# Fitting a minibinder to a DUF2087 protein

A cysteine on a helix, flanked by alanine, valine and arginine side chains, marks this site on a DUF2087 domain-containing protein from Nocardiopsis. A 68-residue minibinder faces it with its second and third helices.

Target sequence: MPEERGPRELTEHERGEVLRTYMPQGRITAVPVRRPDRLVLLDQVARAFEPGVRYTGAEVNAVLCRFSADLVVLRRSLVDEGFMEQDRTHYWRCGGTVDL

Starting binder: MKLSEEEYERELKKIAREVIKKEGLSEEEKKEVERFVDNVIKDAEDGPEFDREETVRAIRVLIKLLRQ

The predicted pose of the binder on its target:
Amino acid sequence: MPEERGPRELTEHERGEVLRTYMPQGRITAVPVRRPDRLVLLDQVARAFEPGVRYTGAEVNAVLCRFSADLVVLRRSLVDEGFMEQDRTHYWRCGGTVDL
Amino acid sequence: MKLSEEEYERELKKIAREVIKKEGLSEEEKKEVERFVDNVIKDAEDGPEFDREETVRAIRVLIKLLRQ
């Protein structure tokens, strides 16, 4: 049980393996059981949203439809894991890897 | 504005065709817009609220993403 004492930085290779396994051709085909792998998928999805932009729910769904047919679960996961925030009317990106 | 399920499907597909023509989408881009529309229609319940301008904006967000 060595690997769960704290988060470790995934290498680009490890990230690539997760994406090839769970997001072949850019579409999610299975949801990882392990949270670190699931966060890799969520980070990849979050990169499709521009930082500093506010999205309506319909706009979020338009982005999410590229990744999964299950838009509700994906959107909730992004909020629950801290990649996006929402108010009553809009969503915006607040987490994830950013290339400035 | 609330529409019947059949009216909702018709209006969404009409908007998609108008945007596809206006923006000059590639075949790949067209497929993605059509898939978004199909997903929205599939998730609709009786009389979902319809907003033409919001729908156009959402399709444009998708197009911008595809063209990055």

All structures and binding changes here are computed, not measured. Each trial mutates the binder and is compared with the baseline, the best design so far.

## Trial 1

Is the A58H+V61I variant a stronger binder than the baseline?

Prediction: No, far weaker. On binder helix 3, A58 rests against target A58 and E59, and V61 also meets target E59. The variant has no reliable docked position. Both replacements are larger, so crowding is plausible, but their effects cannot be separated.

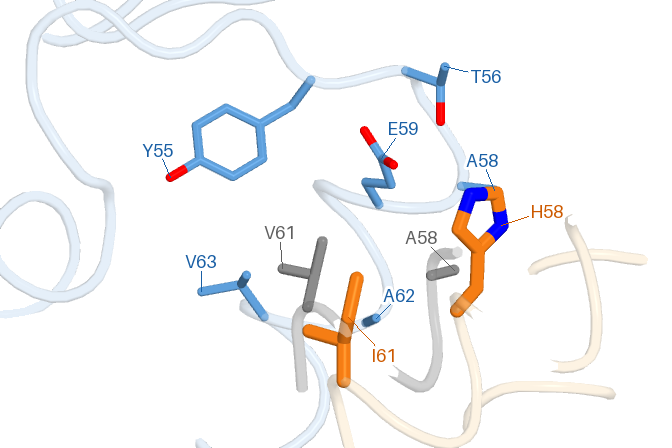
A58H+V61I near target A58, E59 and A62, with old side chains in gray, new ones in orange and target residues in blue. Each close-up shows one of several predicted models, with close polar atoms joined by dashes; some don't hold up in repeat predictions, and the text doesn't count them.

## Trial 2

Does L62E improve or worsen binding to the target?

Prediction: It worsens it greatly. Binder L62, on helix 3, lies against target A62, C65 and R66, and with glutamate there the complex cannot be placed with confidence. Burying a charge against this largely nonpolar patch probably costs more than the nearby arginine can repay.

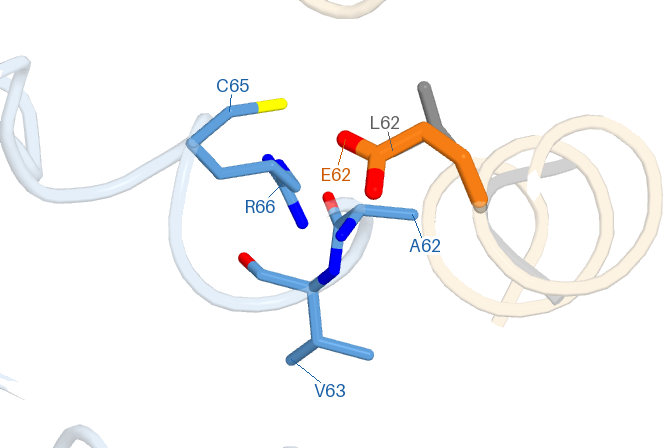
L62E laid onto the earlier design's pose, beside target A62, V63, C65 and R66.

## Trial 3

Does binding survive K42A+D43N intact?

Prediction: Yes, and it improves. On binder helix 2, K42 only grazes target A69, and D43 target L71. Neither replacement makes a lasting contact, but binder N39 gains a hydrogen bond to the backbone of target A69. The helix may settle better, though neither mutation can take sole credit. Both enter the baseline.

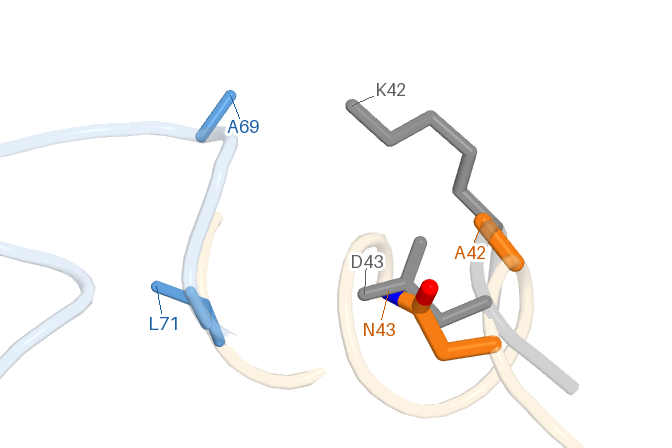
K42A+D43N beside target A69 and L71.

## Trial 4

Should I expect E32D+R57E to boost binding?

Prediction: No, expect a decline. Binder E32, on helix 2, forms a salt bridge with target R66 that the shorter aspartate loses. On helix 3, R57E turns a glancing contact with target E59 into a meeting of negative charges. Binder N39 also loses its hydrogen bond. Either mutation could be responsible.

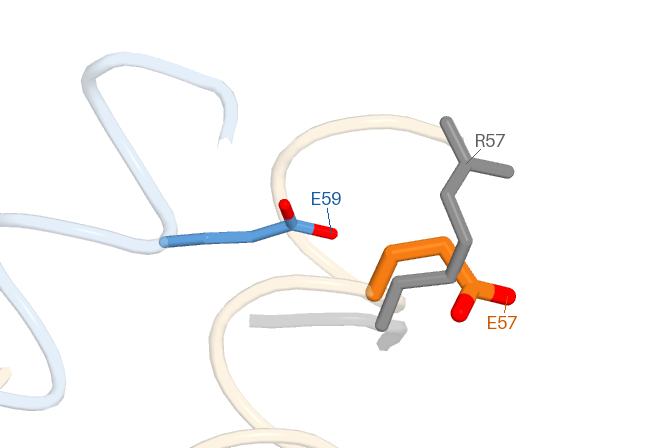
R57E beside target E59.

## Trial 5

How does N39L alter the interaction between binder and target?

Prediction: It is greatly enhanced. Binder N39, on helix 2, hydrogen-bonds to the backbone of target A69 and touches target L71. Leucine instead nestles against target C65 and A69, suggesting that this spot rewards nonpolar cover more than a hydrogen bond. Binder R35 also gains a hydrogen bond to the target C65 backbone, while binder E54 and V61 gain packing against target T56 and A62, respectively. N39L is carried forward.

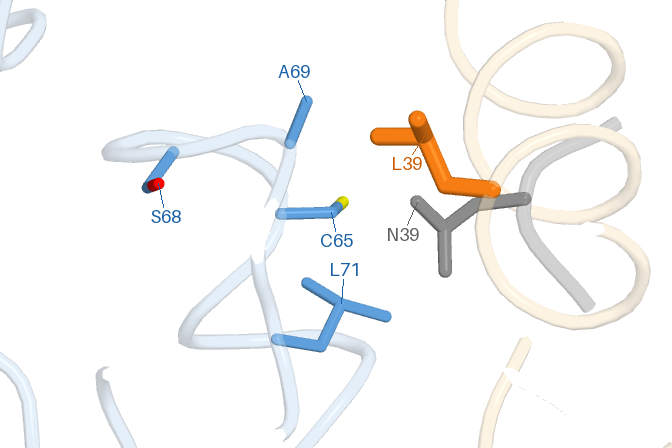
N39L among target C65, S68, A69 and L71.

## Trial 6

Is the N43E+E54K variant a stronger binder than the baseline?

Prediction: No, weaker. Binder N43, on helix 2, now hydrogen-bonds to the backbone of target A69 and L71 and lies against target L71 and V72. Glutamate, which lacks asparagine's hydrogen-bond donor, keeps only the V72 contact. On helix 3, E54K gives up a hydrogen bond and packing with target T56 and scarcely reaches target A58. Both losses may matter.

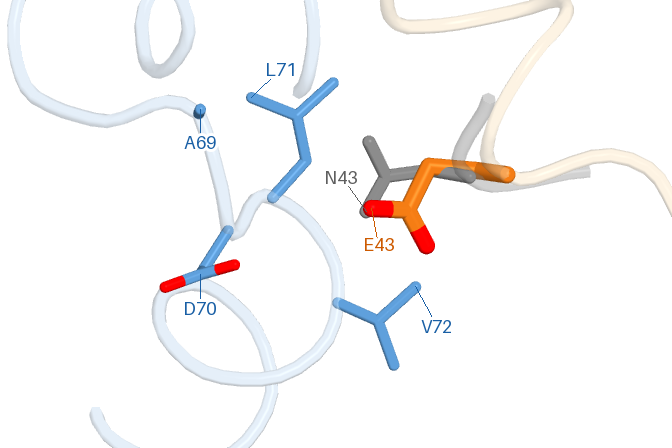
N43E beside target A69, D70, L71 and V72.

## Trial 7

Can you tell me whether L66V improves or worsens binding?

Prediction: Neither; it looks neutral. Binder L66, near the end of helix 3, leans on target R66, which the shorter valine only brushes. Binder L62 also loses contact with target C65. This packing appears dispensable here, and the baseline keeps leucine.

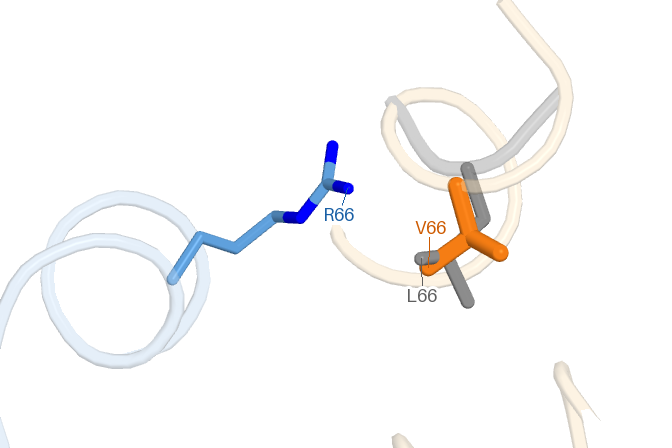
L66V beside target R66.

## Trial 8

Does binding survive E54G+A58T intact?

Prediction: No, it weakens sharply. On binder helix 3, E54 hydrogen-bonds to target T56, and A58 fits against target A58 and E59. The variant finds no dependable pose. Glycine removes the bonding side chain and may loosen the helix, while branched threonine may crowd the target, but neither is tested alone.

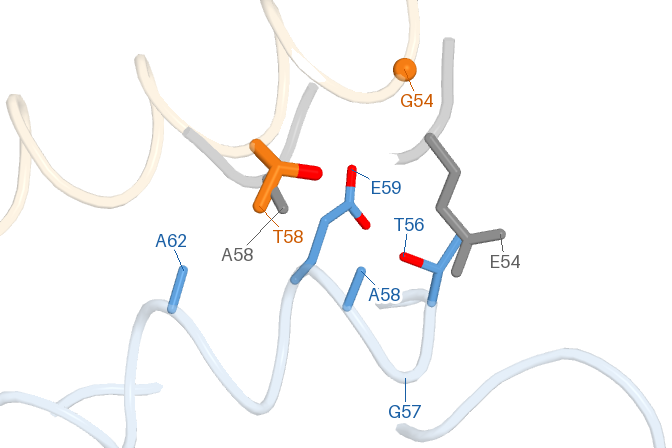
E54G+A58T near target T56, G57, A58 and E59.

## Trial 9

Should I expect E5K+I41V to boost binding?

Prediction: Yes, a boost is likely. Neither binder position 5, on helix 1, nor 41, on helix 2, keeps contact with the target before or after. Binder N43 gains a hydrogen bond to the backbone of target V72, but the contacts do not explain how the mutations bring this about. Both join the baseline.

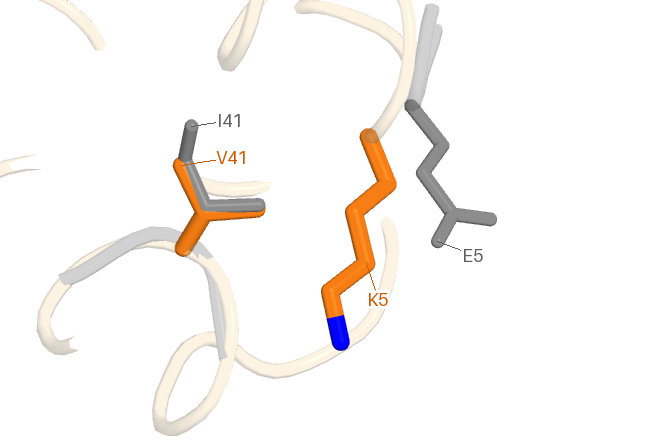
E5K+I41V, with no target residue close enough to be drawn.

## Trial 10

How does F36K+V61A alter the interaction?

Prediction: It is greatly diminished. Binder F36, on helix 2, covers target N61, A62 and C65, while binder V61, on helix 3, meets target E59 and A62. No trustworthy arrangement emerges for the variant. Swapping an aromatic ring for a charge while trimming the valine probably disrupts the nonpolar center, though each mutation's share is unknown.

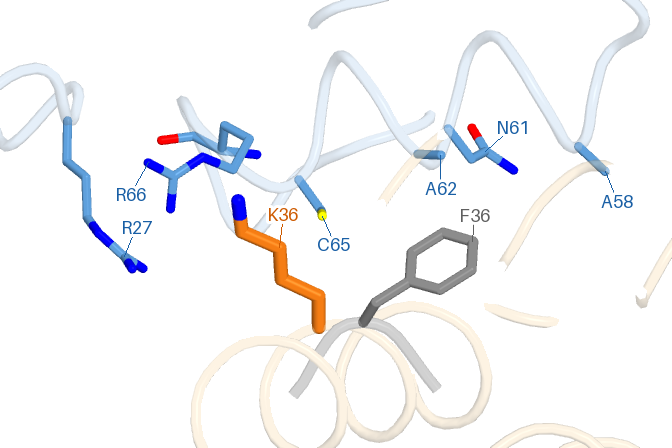
F36K laid onto the earlier design's pose, near target N61, A62 and C65.

## Trial 11

Is the M1S+E28S variant a stronger binder than the baseline?

Prediction: No, about equivalent. Binder M1, at the start of the chain, and E28, on helix 2, have no stable target contacts, and neither do the serines. Binder N43 loses its hydrogen bond to target V72 at no evident cost. The baseline stands.

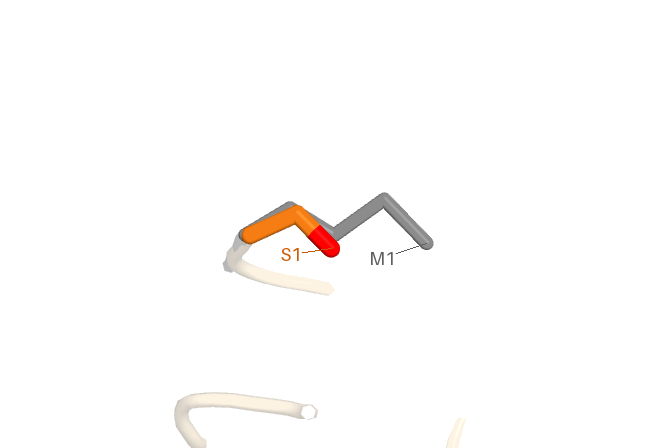
M1S, with no target residue close enough to be drawn.

## Trial 12

Does K64Y improve or worsen binding?

Prediction: Neither; it looks neutral. Binder K64, on helix 3, forms a salt bridge with target E50, whereas tyrosine finds no regular partner. Binder L62 also slips off target C65. The bridge may add little because water competes for both charges. The baseline retains lysine.

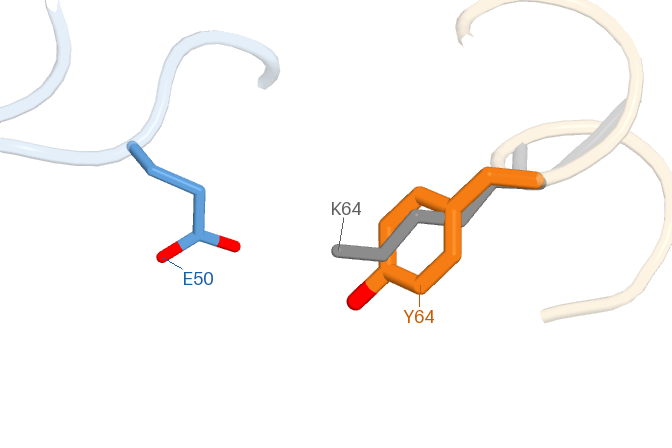
K64Y beside target E50.

## Trial 13

Does binding survive R57E+L65E intact?

Prediction: No, it weakens. On binder helix 3, E57 again brings a negative charge near target E59. Binder L65 sits against target V63, but glutamate only skims target A48, V63 and R66. Binder E32 loses its salt bridge, now with target R27, and binder E54 loses its hydrogen bond to target T56 and packing against target A58. Repulsion and lost nonpolar contact may both contribute.

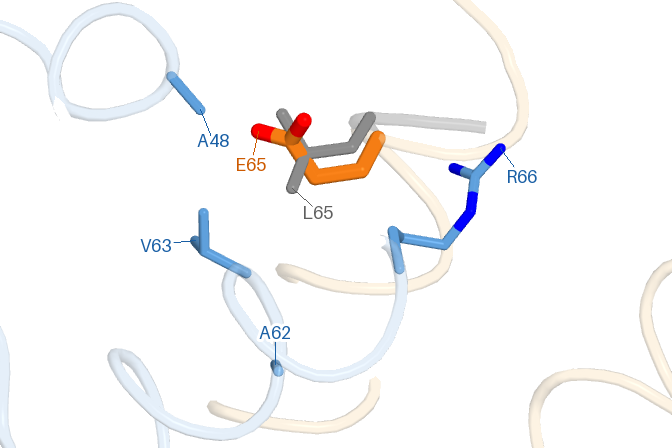
L65E near target A48, A62, V63 and R66.

## Trial 14

Should I expect V61K to boost binding?

Prediction: No, expect little change. Binder V61, on helix 3, touches target E59 and A62, while lysine reaches target Y55 and A62, presumably with its hydrocarbon stem. That may offset the lost links from binder E54, A58 and K64 to target T56, E59 and E50, respectively. Valine stays in the baseline.

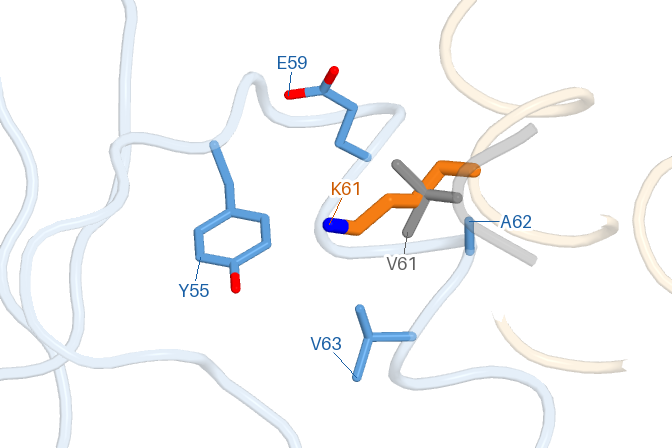
V61K among target Y55, E59, A62 and V63.

## Trial 15

How does E32I+F36L alter the interaction?

Prediction: It is diminished. On binder helix 2, E32I removes the salt bridge with target R27. F36L keeps contact with target A62 and C65 but no longer reaches target N61. Binder R35 also loses its hydrogen bond to the target backbone. The missing charge, the missing ring or both could explain the decline.

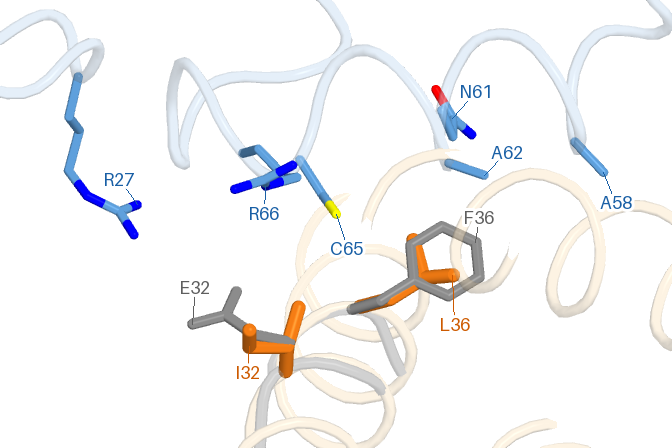
E32I+F36L near target R27, N61, A62 and C65.

## Trial 16

Is the V61L+L62N variant a stronger binder than the baseline?

Prediction: No, roughly equivalent. On binder helix 3, V61L adds target Y55 to its contacts, while L62N trades packing against target C65 and R66 for faint contact with target A62 and C65. Binder E54 and A58 lose contacts too. The larger residue at 61 may compensate, or position 62 may tolerate a neutral polar group better than a charge. The baseline is unchanged.

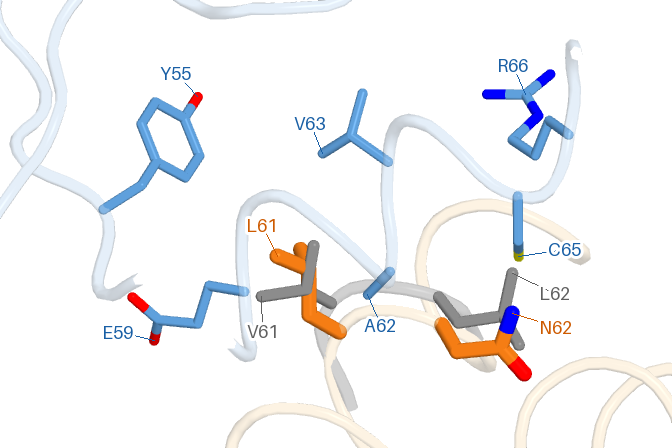
V61L+L62N near target Y55, E59, A62, C65 and R66.

## Trial 17

Can you tell me whether V40M improves or worsens binding?

Prediction: Neither; it looks neutral. Binder V40, on helix 2, hardly reaches target N61 and L71, while methionine settles against target A58 and N61. The cost of ordering a flexible side chain may cancel the added contact. V40M is not kept.

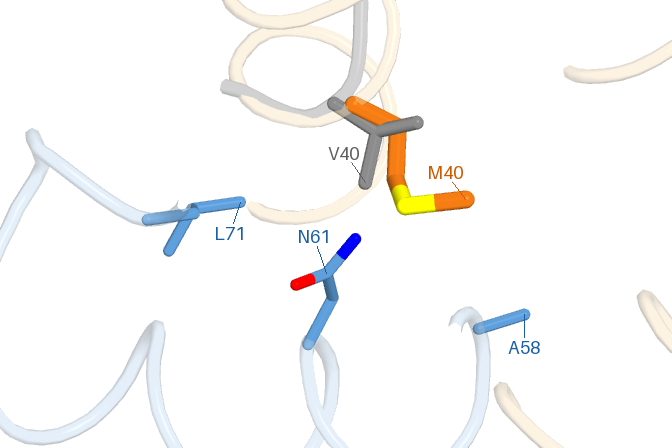
V40M near target A58, N61 and L71.

## What does this target want from a binder?

The best design carries E5K+N39L+I41V+K42A+D43N and is predicted to bind far better than the starting one.

Final binder: MKLSKEEYERELKKIAREVIKKEGLSEEEKKEVERFVDLVVANAEDGPEFDREETVRAIRVLIKLLRQ

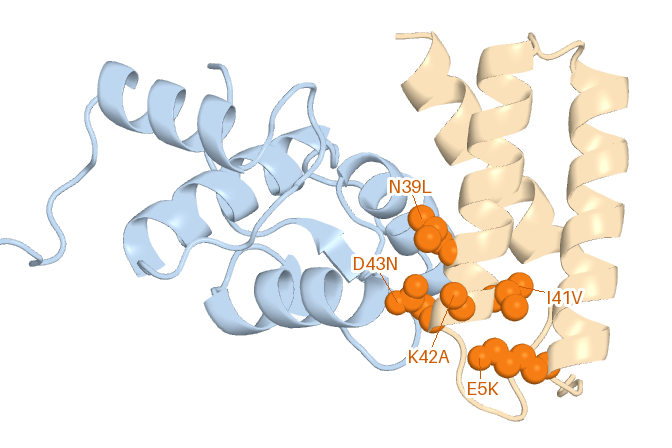
The final complex, with the target in pale blue, the binder in pale orange and side chains that differ from the start as orange spheres.

The predictions favor nonpolar cover around target A62, C65 and A69, supplied by binder F36, L39 and L62. Leucine at 39 is the only improvement traced to a single mutation. Binder L65 extends this cover to target V63.

Around that center, they favor binder N43 hydrogen-bonding to the backbone of target A69, L71 and V72, binder E54 bonding to target T56, binder E32 pairing with a target arginine, and a small alanine at binder position 58. These preferences, like those for F36 and L65, rest on paired mutations and are less certain. Binder positions 40, 61, 64 and 66 each accept a single replacement with little predicted change.

The clearest thing to avoid is glutamate at binder position 62. Paired mutations also argue against lysine at 36 or 54, glutamate at 43 or 65, more bulk at 58, and a negative charge at 57 facing target E59.